# Changes to a minibinder for a Glutamicibacter glutaredoxin domain-containing protein

The target was a glutaredoxin domain-containing protein from Glutamicibacter.

Target sequence: MNVTVFTTTSCQKCRITKRKLDDAKIPYATIDASTKENEPLAAAIRARAEELNTPAEMPYVTVYDEHNVLIADWFSFRPDLINEHILEAN

Starting binder sequence: DEEEEDEEDLLVAFMDWLATVAGEVPVEVIEDGDDLIFRIAGTTYTFAEFVKAGRKGKLPPKAQEIYRRFRDYYRRKKAS

Predicted starting complex, target first:
Amino acid sequence: MNVTVFTTTSCQKCRITKRKLDDAKIPYATIDASTKENEPLAAAIRARAEELNTPAEMPYVTVYDEHNVLIADWFSFRPDLINEHILEAN
Amino acid sequence: DEEEEDEEDLLVAFMDWLATVAGEVPVEVIEDGDDLIFRIAGTTYTFAEFVKAGRKGKLPPKAQEIYRRFRDYYRRKKAS
Repeated sequence: MNVTVFTTTSCQKCRITKRKLDDAKIPYATIDASTKENEPLAAAIRARAEELNTPAEMPYVTVYDEHNVLIADWFSFRPDLINEHILEAN
Repeated sequence: DEEEEDEEDLLVAFMDWLATVAGEVPVEVIEDGDDLIFRIAGTTYTFAEFVKAGRKGKLPPKAQEIYRRFRDYYRRKKAS
């Protein structure tokens, strides 16, 4: 299972998402989507939010299985989805 | 200088507590971009504002009771 948290500058919801994962001892990668280097990534993330018909409010979280298949992705602080797709999946 | 609690730990616990009470308290969570804002008994607060006023006993009565109930929950959580 591979968890990635995409963050931006001054993001309270990003910090509490990471805090909940840290408290549960879940390893995850963090990618700062606010850098100039990552602008193409930030644009792709905004396009994904449009695909999901939801505001592009950070963090963006992805969960892949051991076969690199996307299990789930979402925007914002979602303790319900963390519980369902990350904590209960293990 | 007051001893500072970990605000992010408090906020995660507050969100967990709100899920536990399932709408039994007049708290609305409002997403404001990458941050959260709370409407508590009709008044809007950042979490930092709510905690700061709650510690001083300066919230309106209904909001102060909500703060007290949350702090009881948090105390029990940290004791386990």

All structures and outcomes here were computed predictions, with nothing measured in a laboratory.

## Design 1: E8→Y + D34→W + D35→L

Relative to the start, E8→Y + D34→W + D35→L sharply lowered predicted affinity. In the binder's first helix, E8 had formed a salt bridge with target R15. Loop residue D34 had hydrogen-bonded to the backbone of target Q12, K13 and M58, and D35, on the second strand, to that of Q12. With larger, less polar residues at these sites, no reliable complex emerged, and the blame could not be apportioned. The start remained the working design.

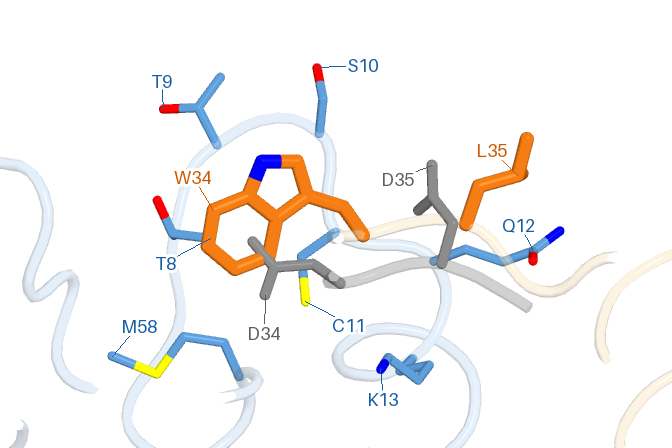
D34→W and D35→L near target C11, Q12, K13 and M58, with old side chains gray, new ones orange and target residues blue. The close-ups each come from a single predicted structure, whose polar contacts are dashed; some don't hold up in repeat predictions, and the text doesn't count them.

## Design 2: D35→Y

After D35→Y, the binder was predicted to hold the target about as tightly as the working design did. The tyrosine still lay against target Q12, but gave up the hydrogen bond to its backbone and instead packed against and hydrogen-bonded to target S10. Binder D34 meanwhile lost its bond to target M58. Gains and losses may have cancelled, and the change was not kept.

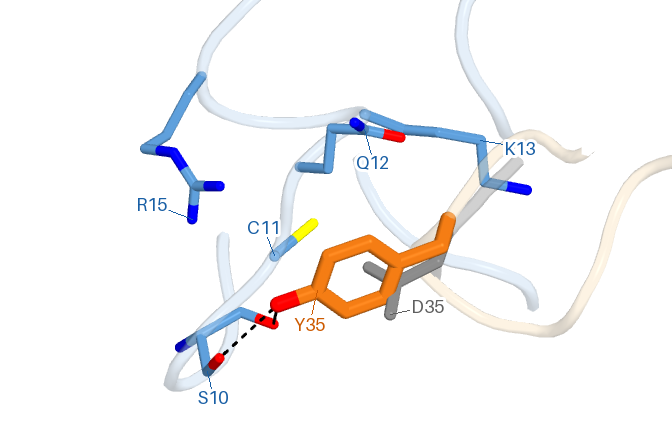
D35→Y beside target S10, C11 and Q12.

## Design 3: L11→A + V12→L

With L11→A + V12→L in place, the target was predicted to be engaged less well than by the working design. These neighbors in the first helix had both rested on target I16, with L11 also touching target Q12 and V12 touching target R19. Shrinking one while enlarging the other may have spoiled the hydrophobic fit, although the modelled placement was too uncertain to tell. Both were discarded.

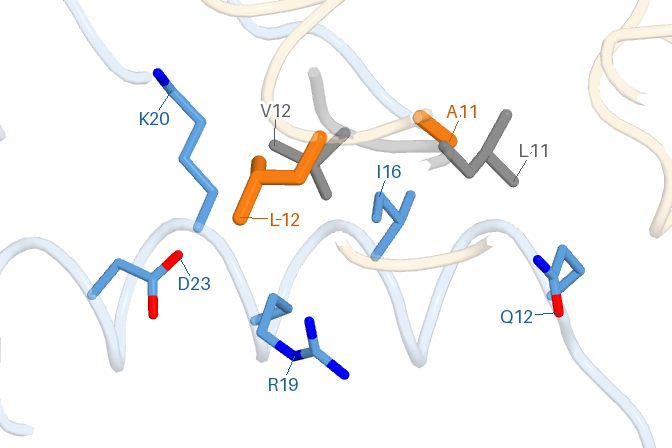
L11→A and V12→L facing target Q12, I16 and R19.

## Design 4: D35→N

D35→N was computed to be favorable for binding. The amide, nearly identical in shape to the acid, preserved both the packing on target Q12 and the hydrogen bond to its backbone. Binder E31 also gained packing against target K13. Shedding a charge while keeping the local geometry may have suited the site, though the contacts offered little further explanation. This became the working design.

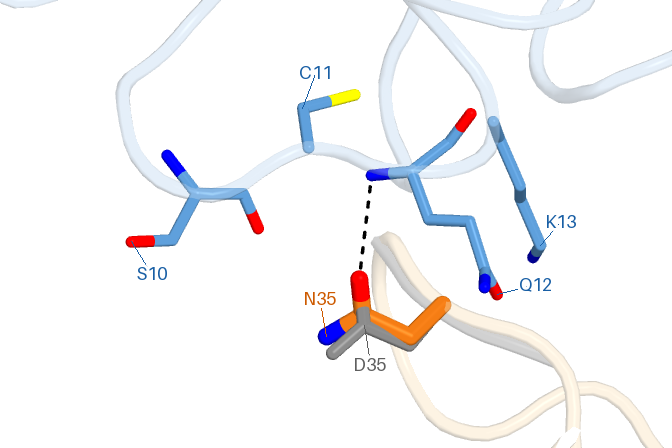
D35→N next to target S10, Q12 and K13.

## Design 5: A19→L + D34→N

In the prediction, A19→L + D34→N appeared to help binding. Binder A19, in the first helix, had made no lasting contact, whereas leucine reached target P79 and D80. N34 kept the loop's hydrogen bonds and its packing on target C11, though not its packing on M58. Elsewhere, binder V12 gained contact with target K20, and binder E31 stopped packing on target K13.

Covering the proline's nonpolar ring was one plausible benefit, and carrying less charge against the target's backbone was another. Neither change was tested alone, and both were carried forward.

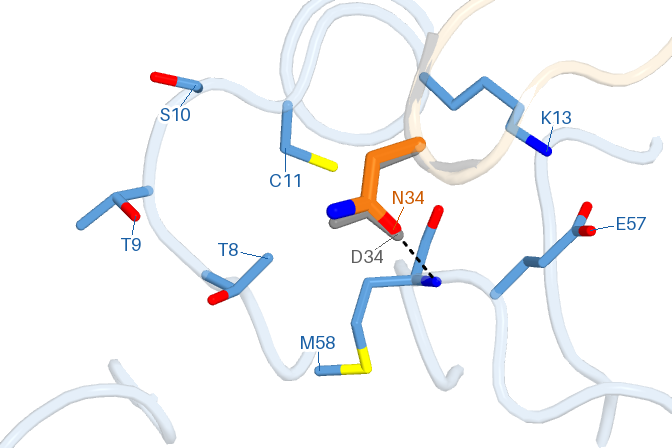
D34→N among target C11, K13 and M58.

## Design 6: L11→H + L19→K + N34→W

Against the working design, L11→H + L19→K + N34→W greatly reduced predicted affinity. Polar side chains replaced the leucines that had covered target Q12, I16, P79 and D80, while a bulky indole replaced the asparagine beside target C11. The binder could no longer be placed with confidence. Both designs containing W34 had now fared badly, but other changes accompanied it each time. None of the three was retained.

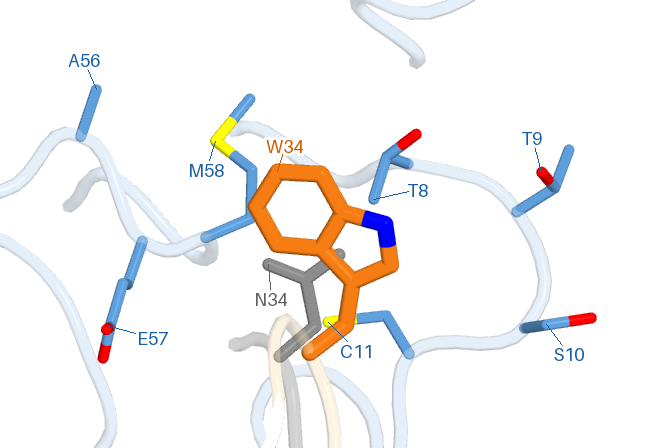
N34→W near target C11, E57 and M58.

## Design 7: E8→D

After E8→D, the binder was expected to grip the target more tightly than the working design did. Like the glutamate, the aspartate formed a salt bridge with target R15 and packed against R15 and I16, so the contacts did not explain the gain. A shorter side chain may have given up less freedom in making the same ion pair. D8 joined the working design.

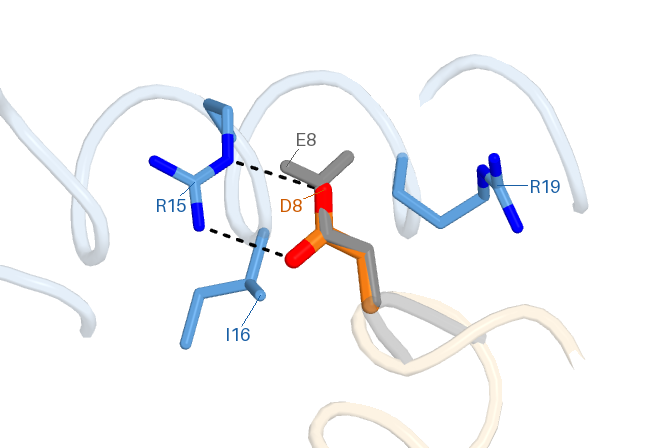
E8→D alongside target R15, I16 and R19.

## Design 8: D9→Y

With D9→Y in place, predicted engagement of the target was far poorer than the working design's. In the first helix, D9 had formed a salt bridge with target R19 while sitting near the like charge of target D23. Tyrosine removed both the attraction and the possible repulsion. No trustworthy binding arrangement was obtained, leaving the cause of the drop unresolved, and D9 stayed.

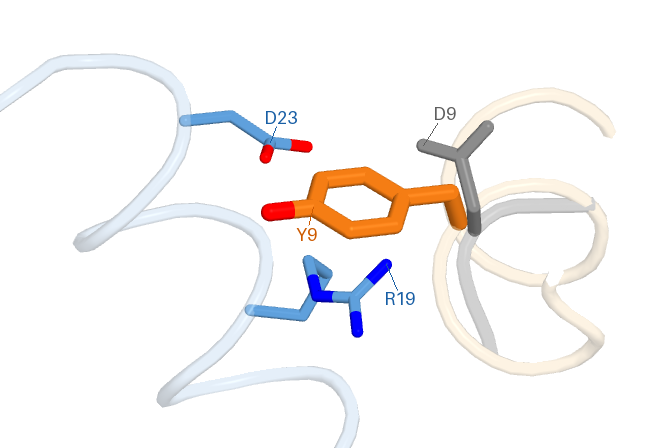
D9→Y near target R19 and D23, with the variant laid onto the earlier design's pose.

## Design 9: M15→F

M15→F was predicted to be strongly unfavorable. The methionine, in the first helix, had packed against target F77, and the phenylalanine touched both F77 and P79. The added contact gave no hint of the decline. One possibility was that a flexible methionine could mold itself to this nonpolar patch where a rigid ring could not. M15 was retained.

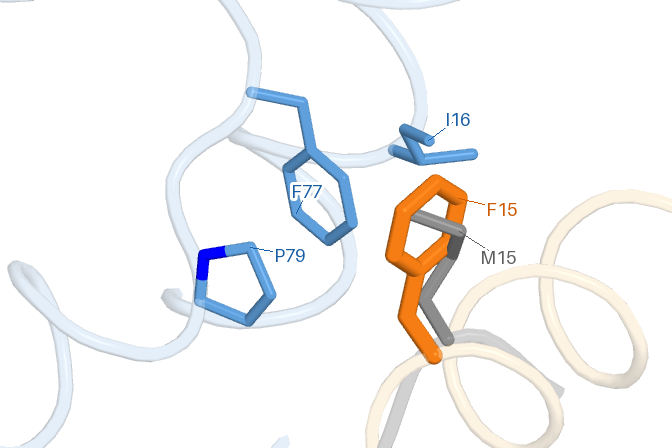
M15→F against target F77 and P79.

## Design 10: D6→E

D6→E seemed neutral for predicted binding. In the loop preceding the first helix, D6 had formed a salt bridge with target R19, while the longer glutamate found no persistent partner. The bridge thus appeared dispensable, perhaps because binder D9 also paired with that arginine. The working design was unchanged.

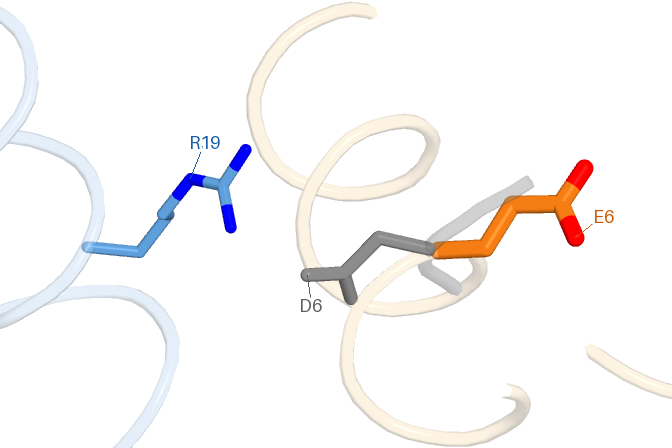
D6→E near target R19.

## Design 11: L36→W

Compared with the working design, L36→W lowered predicted affinity. On the second strand, L36 had packed against target K13 and hydrogen-bonded through its backbone to target Q12. Tryptophan kept these interactions and added packing on target Q12, I16 and F77, while binder N35 gained a bond to the backbone of target S10.

The first helix, however, lost contacts between binder V12 and target K20, binder M15 and target F77, and binder L19 and target P79. The large ring had probably crowded the helix away from its partners, and it was not kept.

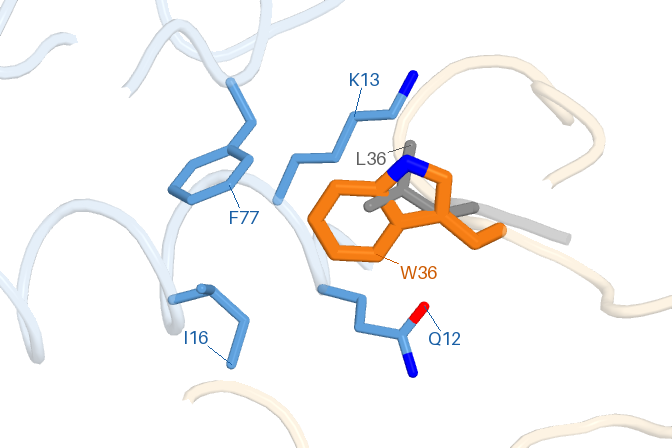
L36→W amid target Q12, K13, I16 and F77.

## Design 12: D6→A + E31→M

After D6→A + E31→M, the modelled hold on the target was much looser than the working design's. Binder A6 lost the bridge to target R19. On the first strand, E31 had formed a salt bridge with target K13 and a hydrogen bond to target S76, close to the like-charged target E57. Methionine merely packed on K13. Since the bridge at position 6 had proved expendable, suspicion fell on the loss of polar bonding at 31, although that change was not isolated. Both were dropped.

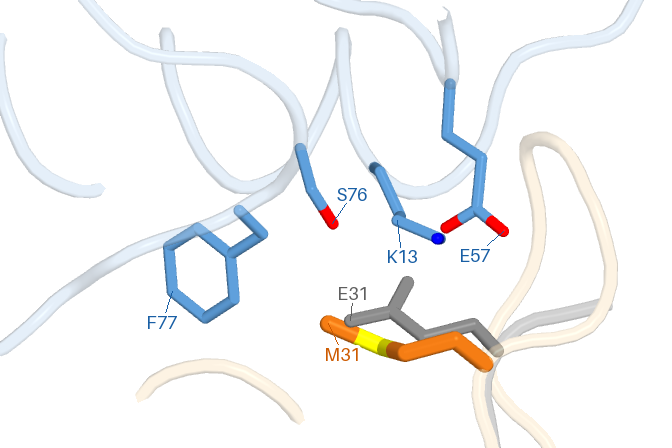
E31→M near target K13, E57 and S76.

## Design 13: L19→R + E31→Y + G33→K

With L19→R + E31→Y + G33→K in place, the target was predicted to be engaged much less well. Binder R19 only grazed target P79 and N83, replacing the leucine's packing on P79 and D80. Binder Y31 leaned on target K13 without the glutamate's polar bonds, and K33 in the loop kept the glycine's backbone bond to K13. Binder D8 also lost contact with target I16. Poorer packing, lost bonds or a new positive charge near K13 could each have contributed. The working design stood.

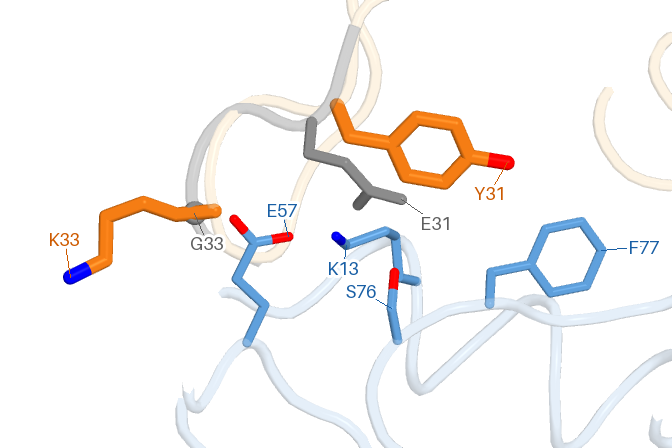
E31→Y and G33→K around target K13, E57 and S76.

## Design 14: N35→Q

N35→Q had no appreciable effect on predicted binding. The longer amide only brushed target Q12 and K13, losing the asparagine's packing on Q12 and its bond to that residue's backbone. Those contacts were apparently not essential, in keeping with the earlier tolerance of tyrosine here. N35 remained.

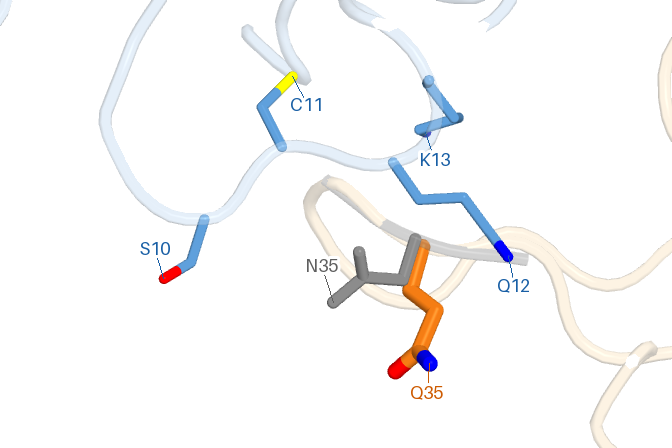
N35→Q beside target Q12 and K13.

## Design 15: L11→A + E31→Q

L11→A + E31→Q appeared to hurt predicted binding severely. Binder A11 scarcely reached target I16 and no longer packed on Q12. Binder Q31 abandoned target K13 and S76 to pack against and hydrogen-bond with E57. New contacts from binder M15 to target P79, binder G33 to target E57 and binder L36 to target I16 did not compensate. Every replacement of L11 had accompanied a decline, suggesting that its hydrophobic bulk mattered, though it was never changed alone. Neither change was adopted.

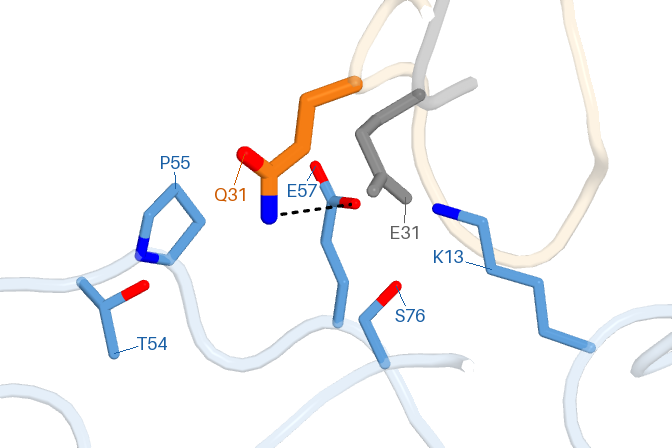
E31→Q near target K13, E57 and S76.

## Design 16: E4→D + E31→S + P60→S

With the working design as the baseline, E4→D + E31→S + P60→S raised predicted affinity. Binder loop positions 4 and 60 had no sustained target contact before or after. S31 gave up the salt bridge to target K13 and the bond to S76, and instead hydrogen-bonded to both K13 and E57. A small hydroxyl, able to donate and accept hydrogen bonds, plausibly suited these opposite charges without repelling either. Indirect effects from the other two changes could not be excluded, and all three were carried forward.

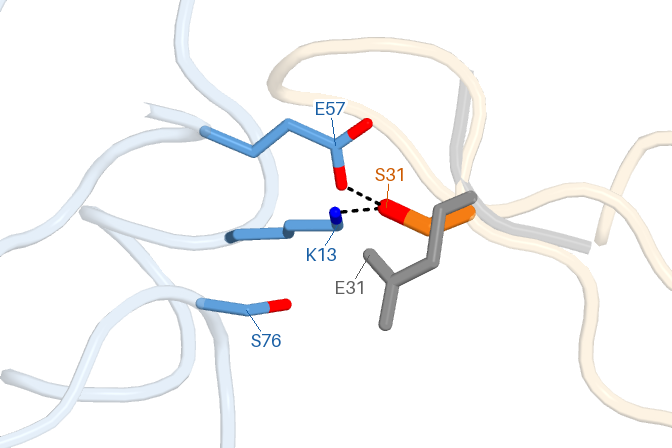
E31→S with target K13, E57 and S76.

## Design 17: D9→Y + Y74→L

After D9→Y + Y74→L, the binder was computed to hold on about as firmly as the working design. Binder Y9 packed against target R19 in place of the salt bridge, and no longer put a negative charge near target D23. Position 74, in the third helix, made no regular contact with either side chain. The contrast with design 8 suggested that the effect of Y9 depended on the rest of the binder, in a way the contacts did not reveal. The pair was not kept.

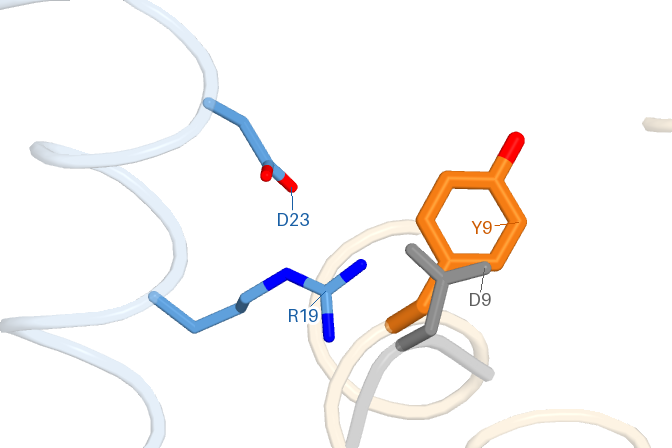
D9→Y near target R19 and D23.

## Design 18: L36→I

With L36→I in place, the target was predicted to be engaged as well as by the working design. Isoleucine reproduced the leucine's backbone bond to target Q12 and its packing on target K13. Taken with the tryptophan result, this suggested that size mattered more than branching here. L36 stayed.

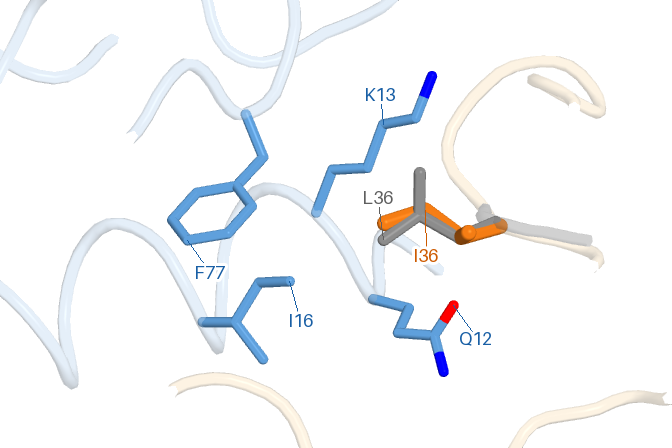
L36→I near target Q12, K13, I16 and F77.

## Design 19: Y74→L

Y74→L alone left predicted binding essentially unchanged. Neither side chain made steady contact with the target from the third helix. This made the leucine a less likely explanation for the tolerance of Y9 in design 17 than the changes inherited from design 16. It was not adopted.

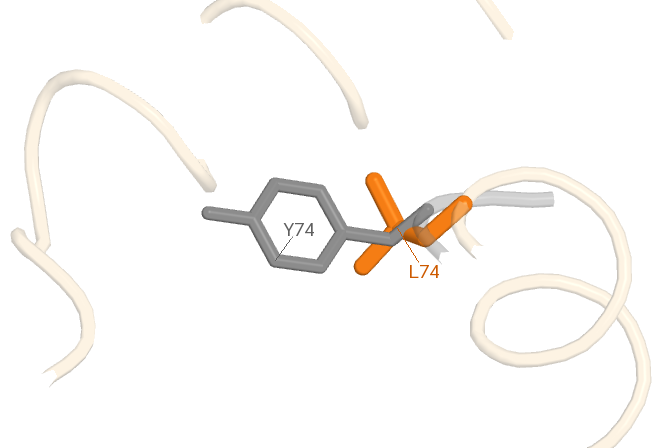
Y74→L, with no target residue close enough to be drawn.

## The overall best design

Design 16 was the best, carrying E4→D + E8→D + A19→L + E31→S + D34→N + D35→N + P60→S. It was predicted to bind far better than the start, with a confidently modelled interface.

Final binder sequence: DEEDEDEDDLLVAFMDWLLTVAGEVPVEVISDGNNLIFRIAGTTYTFAEFVKAGRKGKLSPKAQEIYRRFRDYYRRKKAS

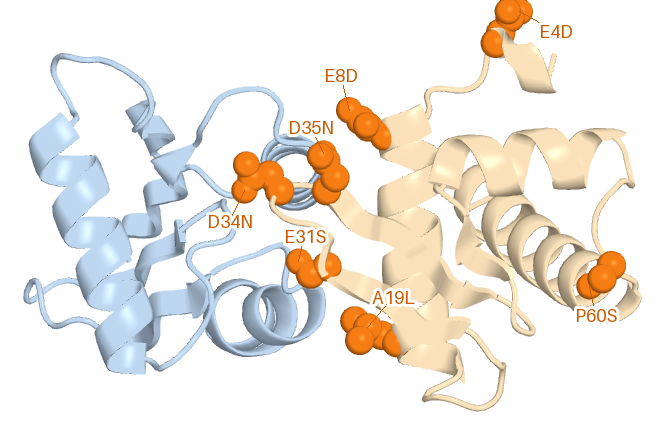
The whole final complex, with the target pale blue, the binder pale orange and side chains that differ from the start as orange spheres.

## What this target wants from a binder

Along the binder's first helix, the predictions favored aliphatic and flexible nonpolar side chains: L11 and V12 over target I16, M15 against target F77 and P79, and L19 on target P79 and D80. Acids complemented the target's basic residues, with aspartate preferred to glutamate at position 8, opposite target R15. Binder D9 paired with target R19, though the need for it depended on context. The bridge from binder D6 to the same arginine was dispensable, and that from binder D16 to target K20 went untested.

At binder positions 31 to 36, the predictions favored compact residues that preserved backbone hydrogen bonding with target Q12 and K13. These were serine at 31, bonding to target K13 and E57, uncharged amides at 34 and 35, and leucine or isoleucine at 36. The support for L11, V12, L19, S31 and N34 came only from combined changes.

The predictions argued most directly against phenylalanine at binder position 15 and tryptophan at 36, both of which added local contacts yet lowered expected affinity. More tentatively, they disfavored tryptophan at 34, small or polar residues at 11, positive charges at 19 and larger uncharged side chains at 31.